Engineer: The target is a DUF2513 domain-containing protein from Bacillales.

Target sequence: MKRDMEIVRGMLLEFASGEGRTSFNTVIEEDKVYIYHLKIMREAGLIDYKESGYKGGMVLLDIPTLTWFGNDYLDTVANESVWSRTKAGLKEKGFELSGVPFQVLKDYAAFQLKQFMGIE

Starting minibinder: SNEEEAKRLIKIVEENPNYPEAADAIVKYLRRILDKGDDSEKAKRHLKHALEDLKYLLEEIKEEAKQ

Folding the sequences together gives this model.
């Protein structure tokens, strides 16, 4: 399974608004995808959460919170115009969104944000 | 209805201090769903799945208690 940066962005938006799923079944495909993204997003330092497990399931003790870094990344990519331009620019250069290292994506999105704001 | 069954199971869990932390966490999530009153198909699906997870967990606890 590979990270989907649309899912990552959507989950960050959800958690920032105090929403999100906290109960999952480990055999349902939709839930496996969500769990995968929870784990890699915490590993990357974007979010924090605590989990508890039971046979066939996983539950979060509360809605994940965004870290300082997670907030900063979300602030970069939350604007729809910035995000759309980031995706289009990468595709024009022959890159798929999920095929780009995170730091490169973040830097390119930051460039698009600065252009949108009229900075630099 | 799933809403009625969720309210029933929530009461059962909240009245028993010996359930594991996972049961309390699912109940908290069920309450968030119910309190919003969102009638969307997405919300209904999430309520159903969380309810099934709670039922499964409670049955697992019940089976362990027989040993």
């Amino acid at each position: 399974m590979k990270r989907d940066m649309e899912i990552v962005r959507g989950m960050l938006l959800e958690f920032a608004s105090g929403e999100g799923r906290t109960s999952f079944n480990t055999v349902i495909e939709e839930d496996k995808v969500y769990i995968y993204h929870l784990k890699i997003m915490r590993e990357a330092g974007l979010i924090d959460y605590k989990e508890s497990g039971y046979k066939g399931g996983m539950v979060l003790l509360d809605i994940p919170t965004l870290t300082w870094f997670g907030n900063d990344y979300l602030d970069t990519v939350a604007n729809e115009s910035v995000w759309s331009r980031t995706k289009a620019g990468l595709k024009e250069k022959g890159f798929e969104l999920s095929g780009v290292p995170f730091q490169v994506l973040k830097d390119y999105a930051a460039f698009q944000l600065k252009q949108f704001m009229g900075i630099e | 209805s799933n809403e009625e069954e969720a309210k029933r199971l929530i009461k059962i869990v909240e009245e028993n201090p010996n359930y594991p932390e996972a049961a309390d966490a699912i109940v908290k999530y069920l309450r968030r769903i119910l309190d919003k009153g969102d009638d969307s198909e997405k919300a209904k699906r999430h309520l159903k799945h969380a309810l099934e997870d709670l039922k499964y967990l409670l049955e697992e606890i019940k089976e362990e208690a027989k040993q």

Analyst: All structures and binding effects here are model predictions, not experimental findings.

Engineer: In the first trial, is the binder swap D53W deleterious to binding?

Analyst: Yes, it is predicted to be deleterious. It replaces a small acid on the binder's third helix with a bulky aromatic. Neither version has a reliable placement on the target, so contacts cannot explain the loss. The starting design remains the current lead.

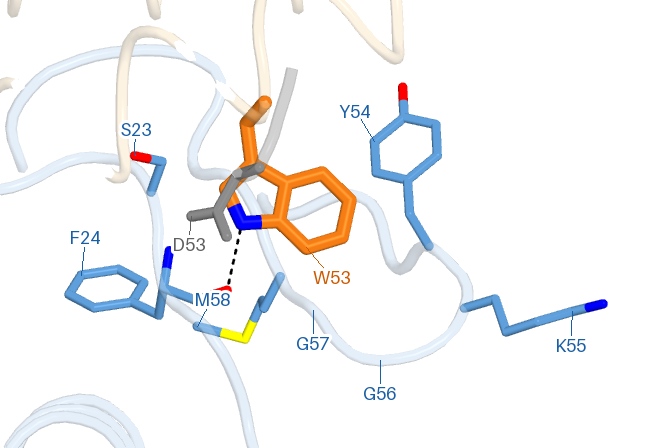
Binder swap D53W, with the old side chain in gray, the new in orange, and target residues including Ser23, Phe24 and Tyr54 in blue. Here and below, any dashes link polar atoms that lie close in one sampled model; the text goes by what most predictions agree on, which may be fewer bonds.

Engineer: How does A50R affect the thermodynamic favourability of binding?

Analyst: It is essentially unaffected in the prediction. A methyl group on the third helix becomes a long, positive side chain, but the binding geometry stays uncertain and no partner can be assigned to it. Ala50 stays.

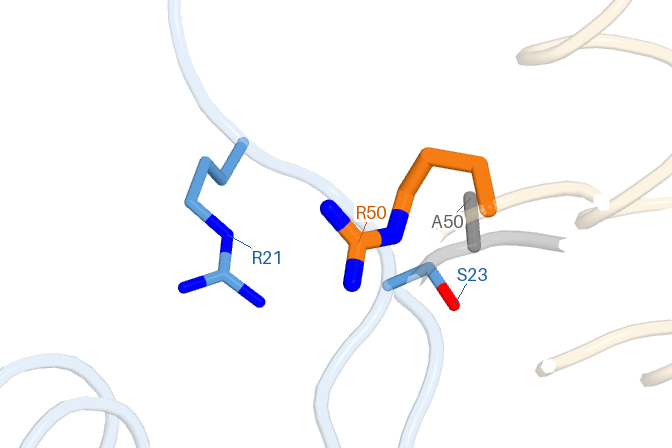
Binder swap A50R with target Arg21 and Ser23.

Engineer: Does the A25Q variant gain or lose affinity compared with the current lead?

Analyst: It loses predicted affinity. Glutamine adds length and a polar amide on the second helix. Without a trustworthy pose, I cannot say whether either property is responsible. Ala25 is kept.

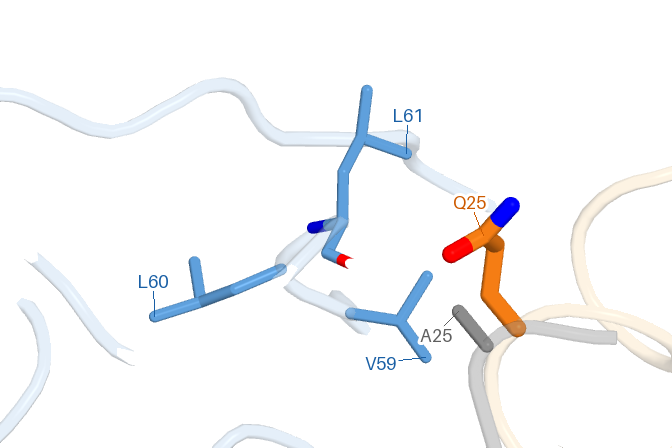
Binder swap A25Q with target Val59, Leu60 and Leu61.

Engineer: Is E60D harmful to binding?

Analyst: No, it is predicted to be neutral. This third-helix side chain keeps its negative charge and shortens by one carbon. The binder still has no settled position, and the swap is not adopted.

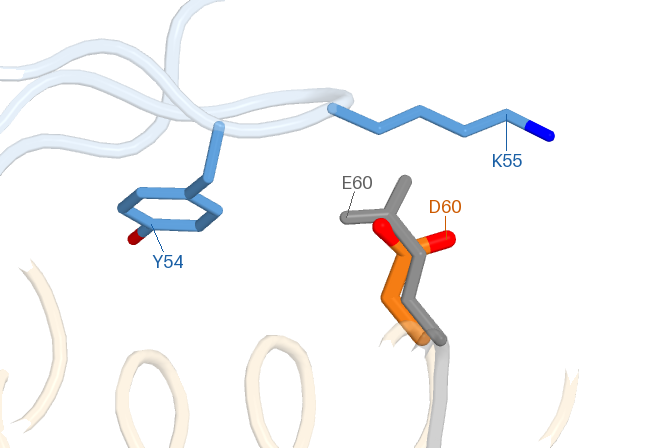
Binder swap E60D with target Tyr54 and Lys55.

Engineer: What happens to the favourability of binding with A25Y and D53W together?

Analyst: It goes down in the model, so both are dropped. The second and third helices each gain a large aromatic, with no dependable pose emerging. D53W is already unfavourable alone, which leaves the effect of Tyr25 unclear.

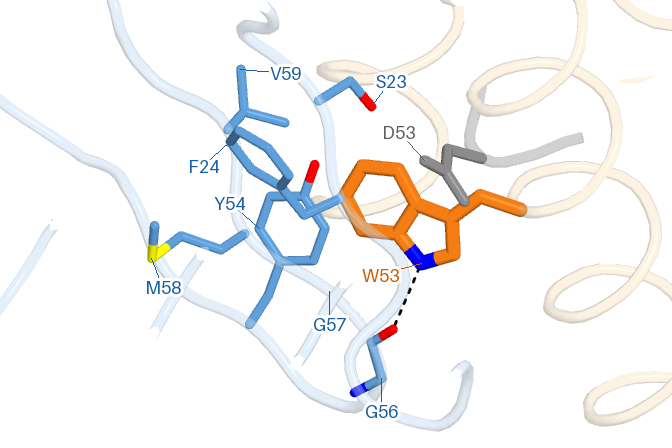
Binder swap D53W in the A25Y pairing, with target residues including Phe24, Tyr54 and Val59.

Engineer: Does pairing K28N with D53W gain or lose affinity?

Analyst: It loses computed affinity, and the current lead stands. A positive lysine on the second helix becomes a shorter, neutral amide, and the contacts remain unresolved. All three variants containing Trp53 fare worse, which suggests that tryptophan suits that position poorly.

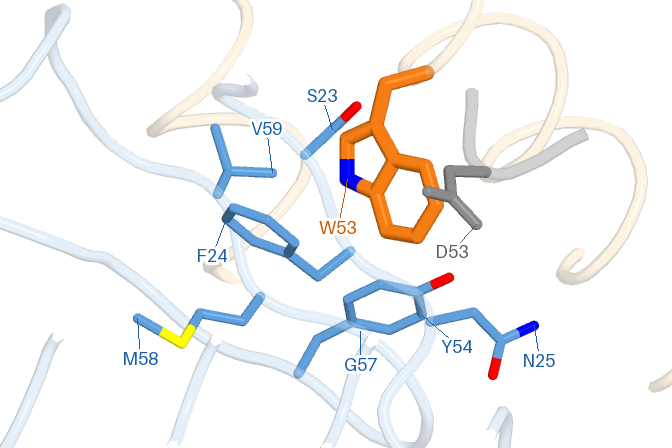
Binder swap D53W in the K28N pairing, with target residues including Ser23, Asn25 and Tyr54.

Engineer: Is combining Y29L and K42L deleterious?

Analyst: Yes, predicted binding weakens. Leucines replace an aromatic on the second helix and a positive charge on the third. This aliphatic surface brings no well-defined interface, and the two effects cannot be separated. Neither swap is kept.

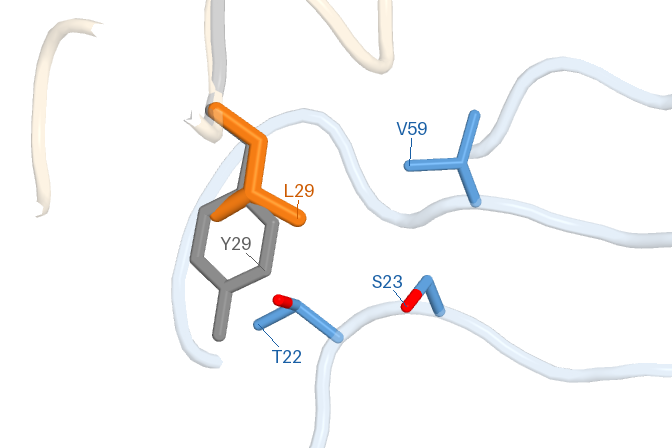
Binder swap Y29L, with the old binder overlaid on the new pose beside target Thr22, Ser23 and Val59.

Engineer: How does favourability respond to A25V?

Analyst: It goes down in the prediction, so alanine stays. Valine, glutamine and tyrosine all enlarge binder position 25, and all appear in poorer variants, though tyrosine comes with a second swap. I would infer a preference for a small side chain, without reliable contacts to confirm it.

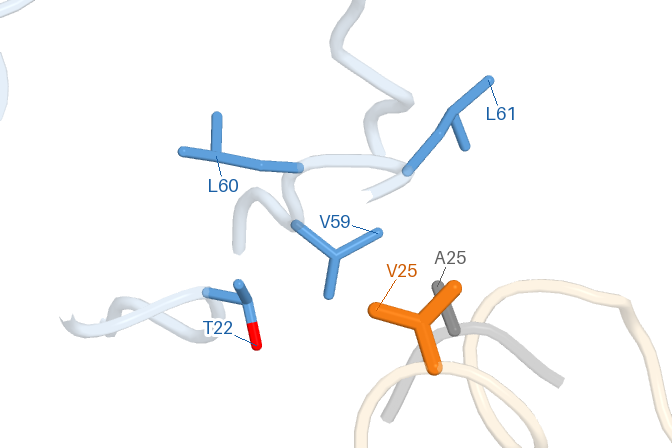
Binder swap A25V with target Thr22, Val59, Leu60 and Leu61.

Engineer: Does K55E gain or lose affinity?

Analyst: It is expected to lose affinity. The swap turns a third-helix charge from positive to negative, which could affect the helix itself or its attraction to the target. The placement is too uncertain to tell. Lys55 remains.

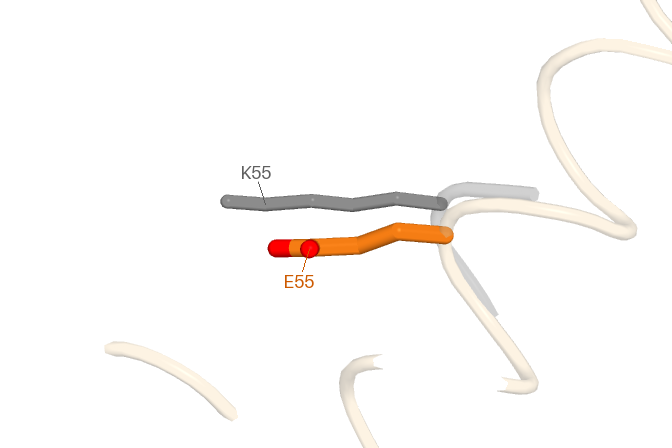
Binder swap K55E, with the old binder overlaid on the new pose and no target residue near enough to draw.

Engineer: Is I26V detrimental?

Analyst: No, it is neutral in the model. This second-helix residue stays branched and hydrophobic while losing one carbon. The binding mode is still undefined, and the current lead keeps Ile26.

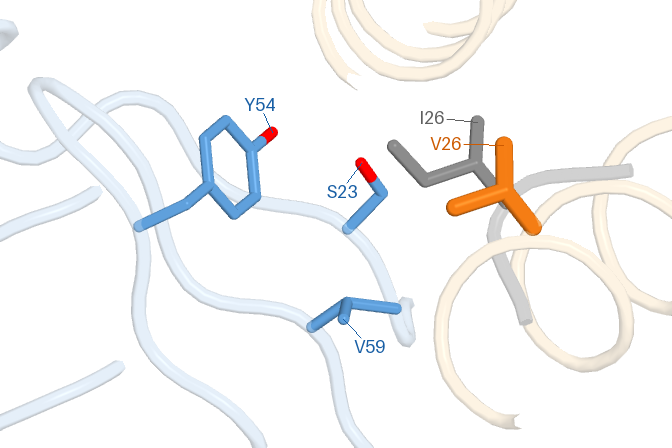
Binder swap I26V with target Ser23, Tyr54 and Val59.

Engineer: How do Y29H and E60D together affect favourability?

Analyst: It is predicted to stay about the same. Histidine puts a smaller polar ring at position 29. Since E60D is also neutral alone, histidine seems tolerated, although there is still no credible pose to interpret. Neither swap carries forward.

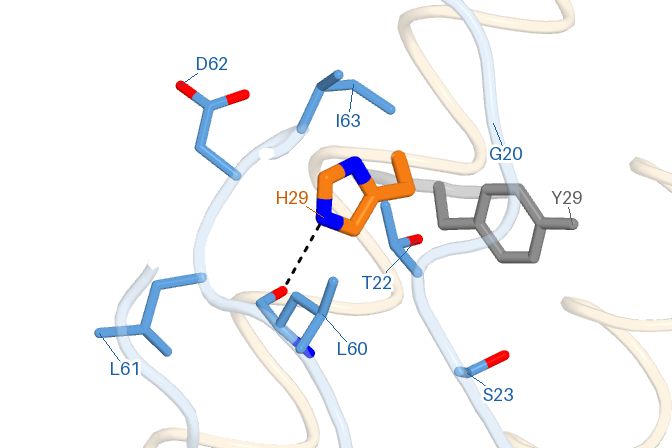
Binder swap Y29H with target residues including Thr22, Ser23 and Leu61.

Engineer: Does the variant with A22I and Y29K gain or lose affinity?

Analyst: It loses modelled affinity and is set aside. On the second helix, position 22 gains hydrophobic bulk while position 29 trades its ring for a flexible positive chain. The contacts are uncertain, and neither swap can be blamed individually.

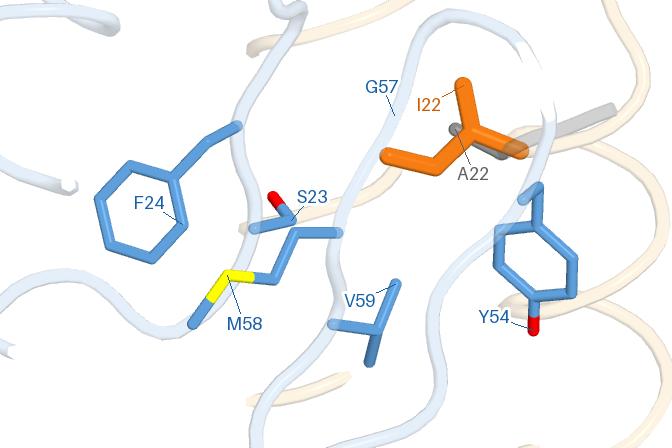
Binder swap A22I, with the old binder overlaid on the new pose beside target residues including Tyr54, Met58 and Val59.

Engineer: Is H49R together with E60Y deleterious?

Analyst: No, it is predicted to be highly advantageous, and the pair becomes the current lead. Both lie on the third helix, and the binder now has a defined placement. Its Arg49 forms salt bridges with target Glu30 and Asp31, while its Tyr60 rests against target Lys55.

Arginine reaches farther than histidine and is more reliably positive, which plausibly suits that acidic patch despite the like charge of target Arg21 nearby. Tyrosine offers a broad surface for lysine's hydrocarbon stem. Neither swap appears alone, so the credit belongs to the pair.

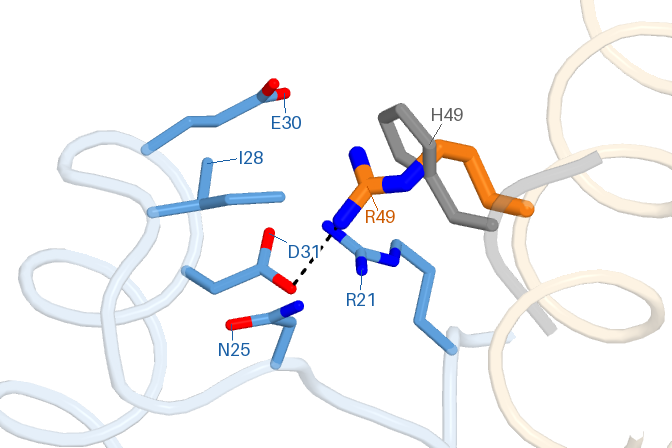
Binder swap H49R with target residues including Arg21, Glu30 and Asp31.

Engineer: On that background, how does Y29E affect favourability?

Analyst: It goes up in the prediction, and Glu29 joins the current lead. On the second helix, Tyr29 lies against target Arg21, Thr22 and Ser23. Glutamate keeps the packing with Thr22 and hydrogen bonds to both the backbone and side chains of Thr22 and Ser23. This polar stretch probably suits a carboxylate's acceptor oxygens better than a ring.

Other contacts shift and may contribute. Binder Ile26 leaves target Tyr54, binder Ile26 and Asp53 settle against target Ser23, and binder Tyr56 meets target Gly56.

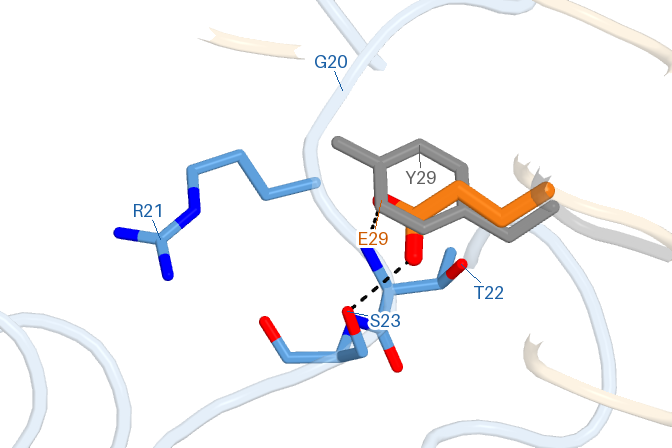
Binder swap Y29E with target Gly20, Arg21, Thr22 and Ser23.

Engineer: Does D53N gain or lose affinity against the current lead?

Analyst: It gains predicted affinity and is kept. Binder Asp53 already touches and hydrogen bonds to target Ser23. Asparagine preserves those contacts, adds a hydrogen bond to the Ser23 backbone and packs against target Phe24.

Its amide can donate hydrogen bonds as well as accept them, which may match this strand better without the bulk of tryptophan. The improvement comes even though binder Glu29 loses its bond to the side chain of target Thr22.

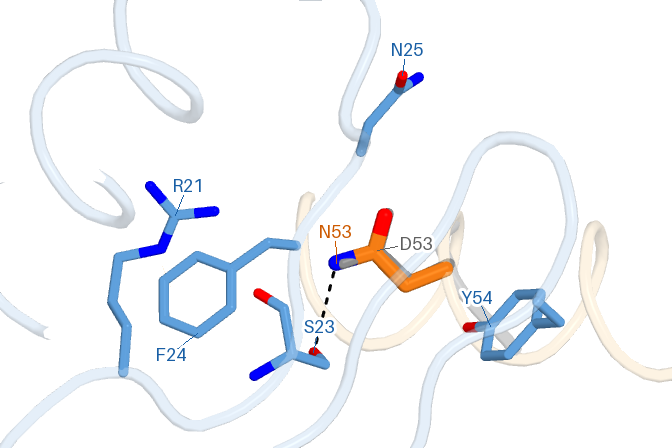
Binder swap D53N with target residues including Ser23, Phe24 and Asn25.

Engineer: Is Y56N deleterious to binding?

Analyst: No, it is computed to be about neutral. Tyr56, on the third helix, lies against target Tyr54 and Gly56 and hydrogen bonds to the backbone of target Lys55. Asparagine only grazes target Asn25 and Tyr54, and binder Ala25 loses contact with target Val59. The contacts do not explain why those losses cost so little. Tyr56 is retained.

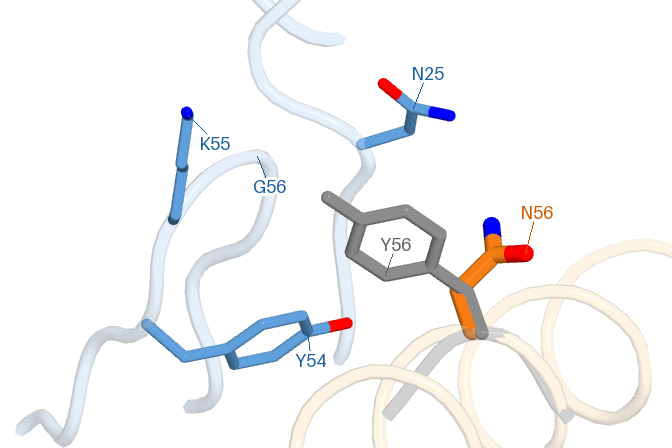
Binder swap Y56N with target Asn25, Tyr54, Lys55 and Gly56.

Engineer: Which design is best overall?

Analyst: The one carrying Y29E, H49R, D53N and E60Y. Its predicted binding is far better than the starting design's, and its interface is modelled with confidence.

Final sequence: SNEEEAKRLIKIVEENPNYPEAADAIVKELRRILDKGDDSEKAKRHLKRALENLKYLLEYIKEEAKQ

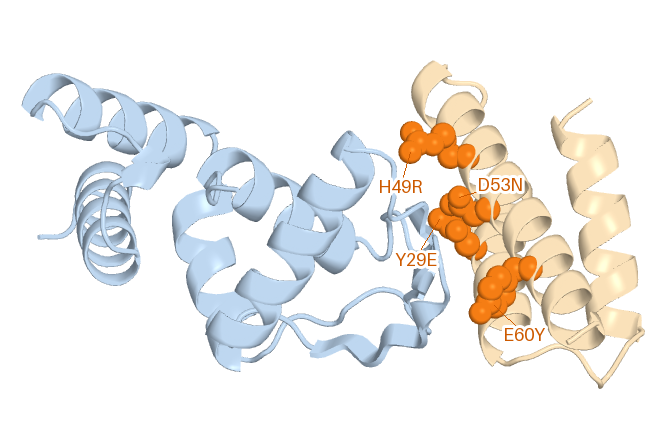
The whole final complex, with the target in pale blue, the binder in pale orange and the side chains changed by Y29E, H49R, D53N and E60Y as orange spheres.

Engineer: What does this target want from a binder?

Analyst: The predictions favour compact hydrogen-bonding groups around target Thr22 and Ser23, supplied by binder Glu29 and Asn53, each supported by a single swap. They also favour the combination of a long positive side chain at 49, facing target Glu30 and Asp31, and an aromatic at 60, against target Tyr54 and Lys55.

Around these, binder Lys28, Lys36, Lys42 and Arg45 form modelled salt bridges with target Asp62, Glu19, Glu14 and Glu30, respectively, though no trial isolates them. A small residue appears preferable at 25, where alanine fits against target Val59 and Leu61. Binder Tyr56 contacts the target but seems replaceable.

The predictions argue against enlarging position 25, placing tryptophan at 53 or putting glutamate at 55. Those warnings come from designs with uncertain poses, so their structural causes remain tentative.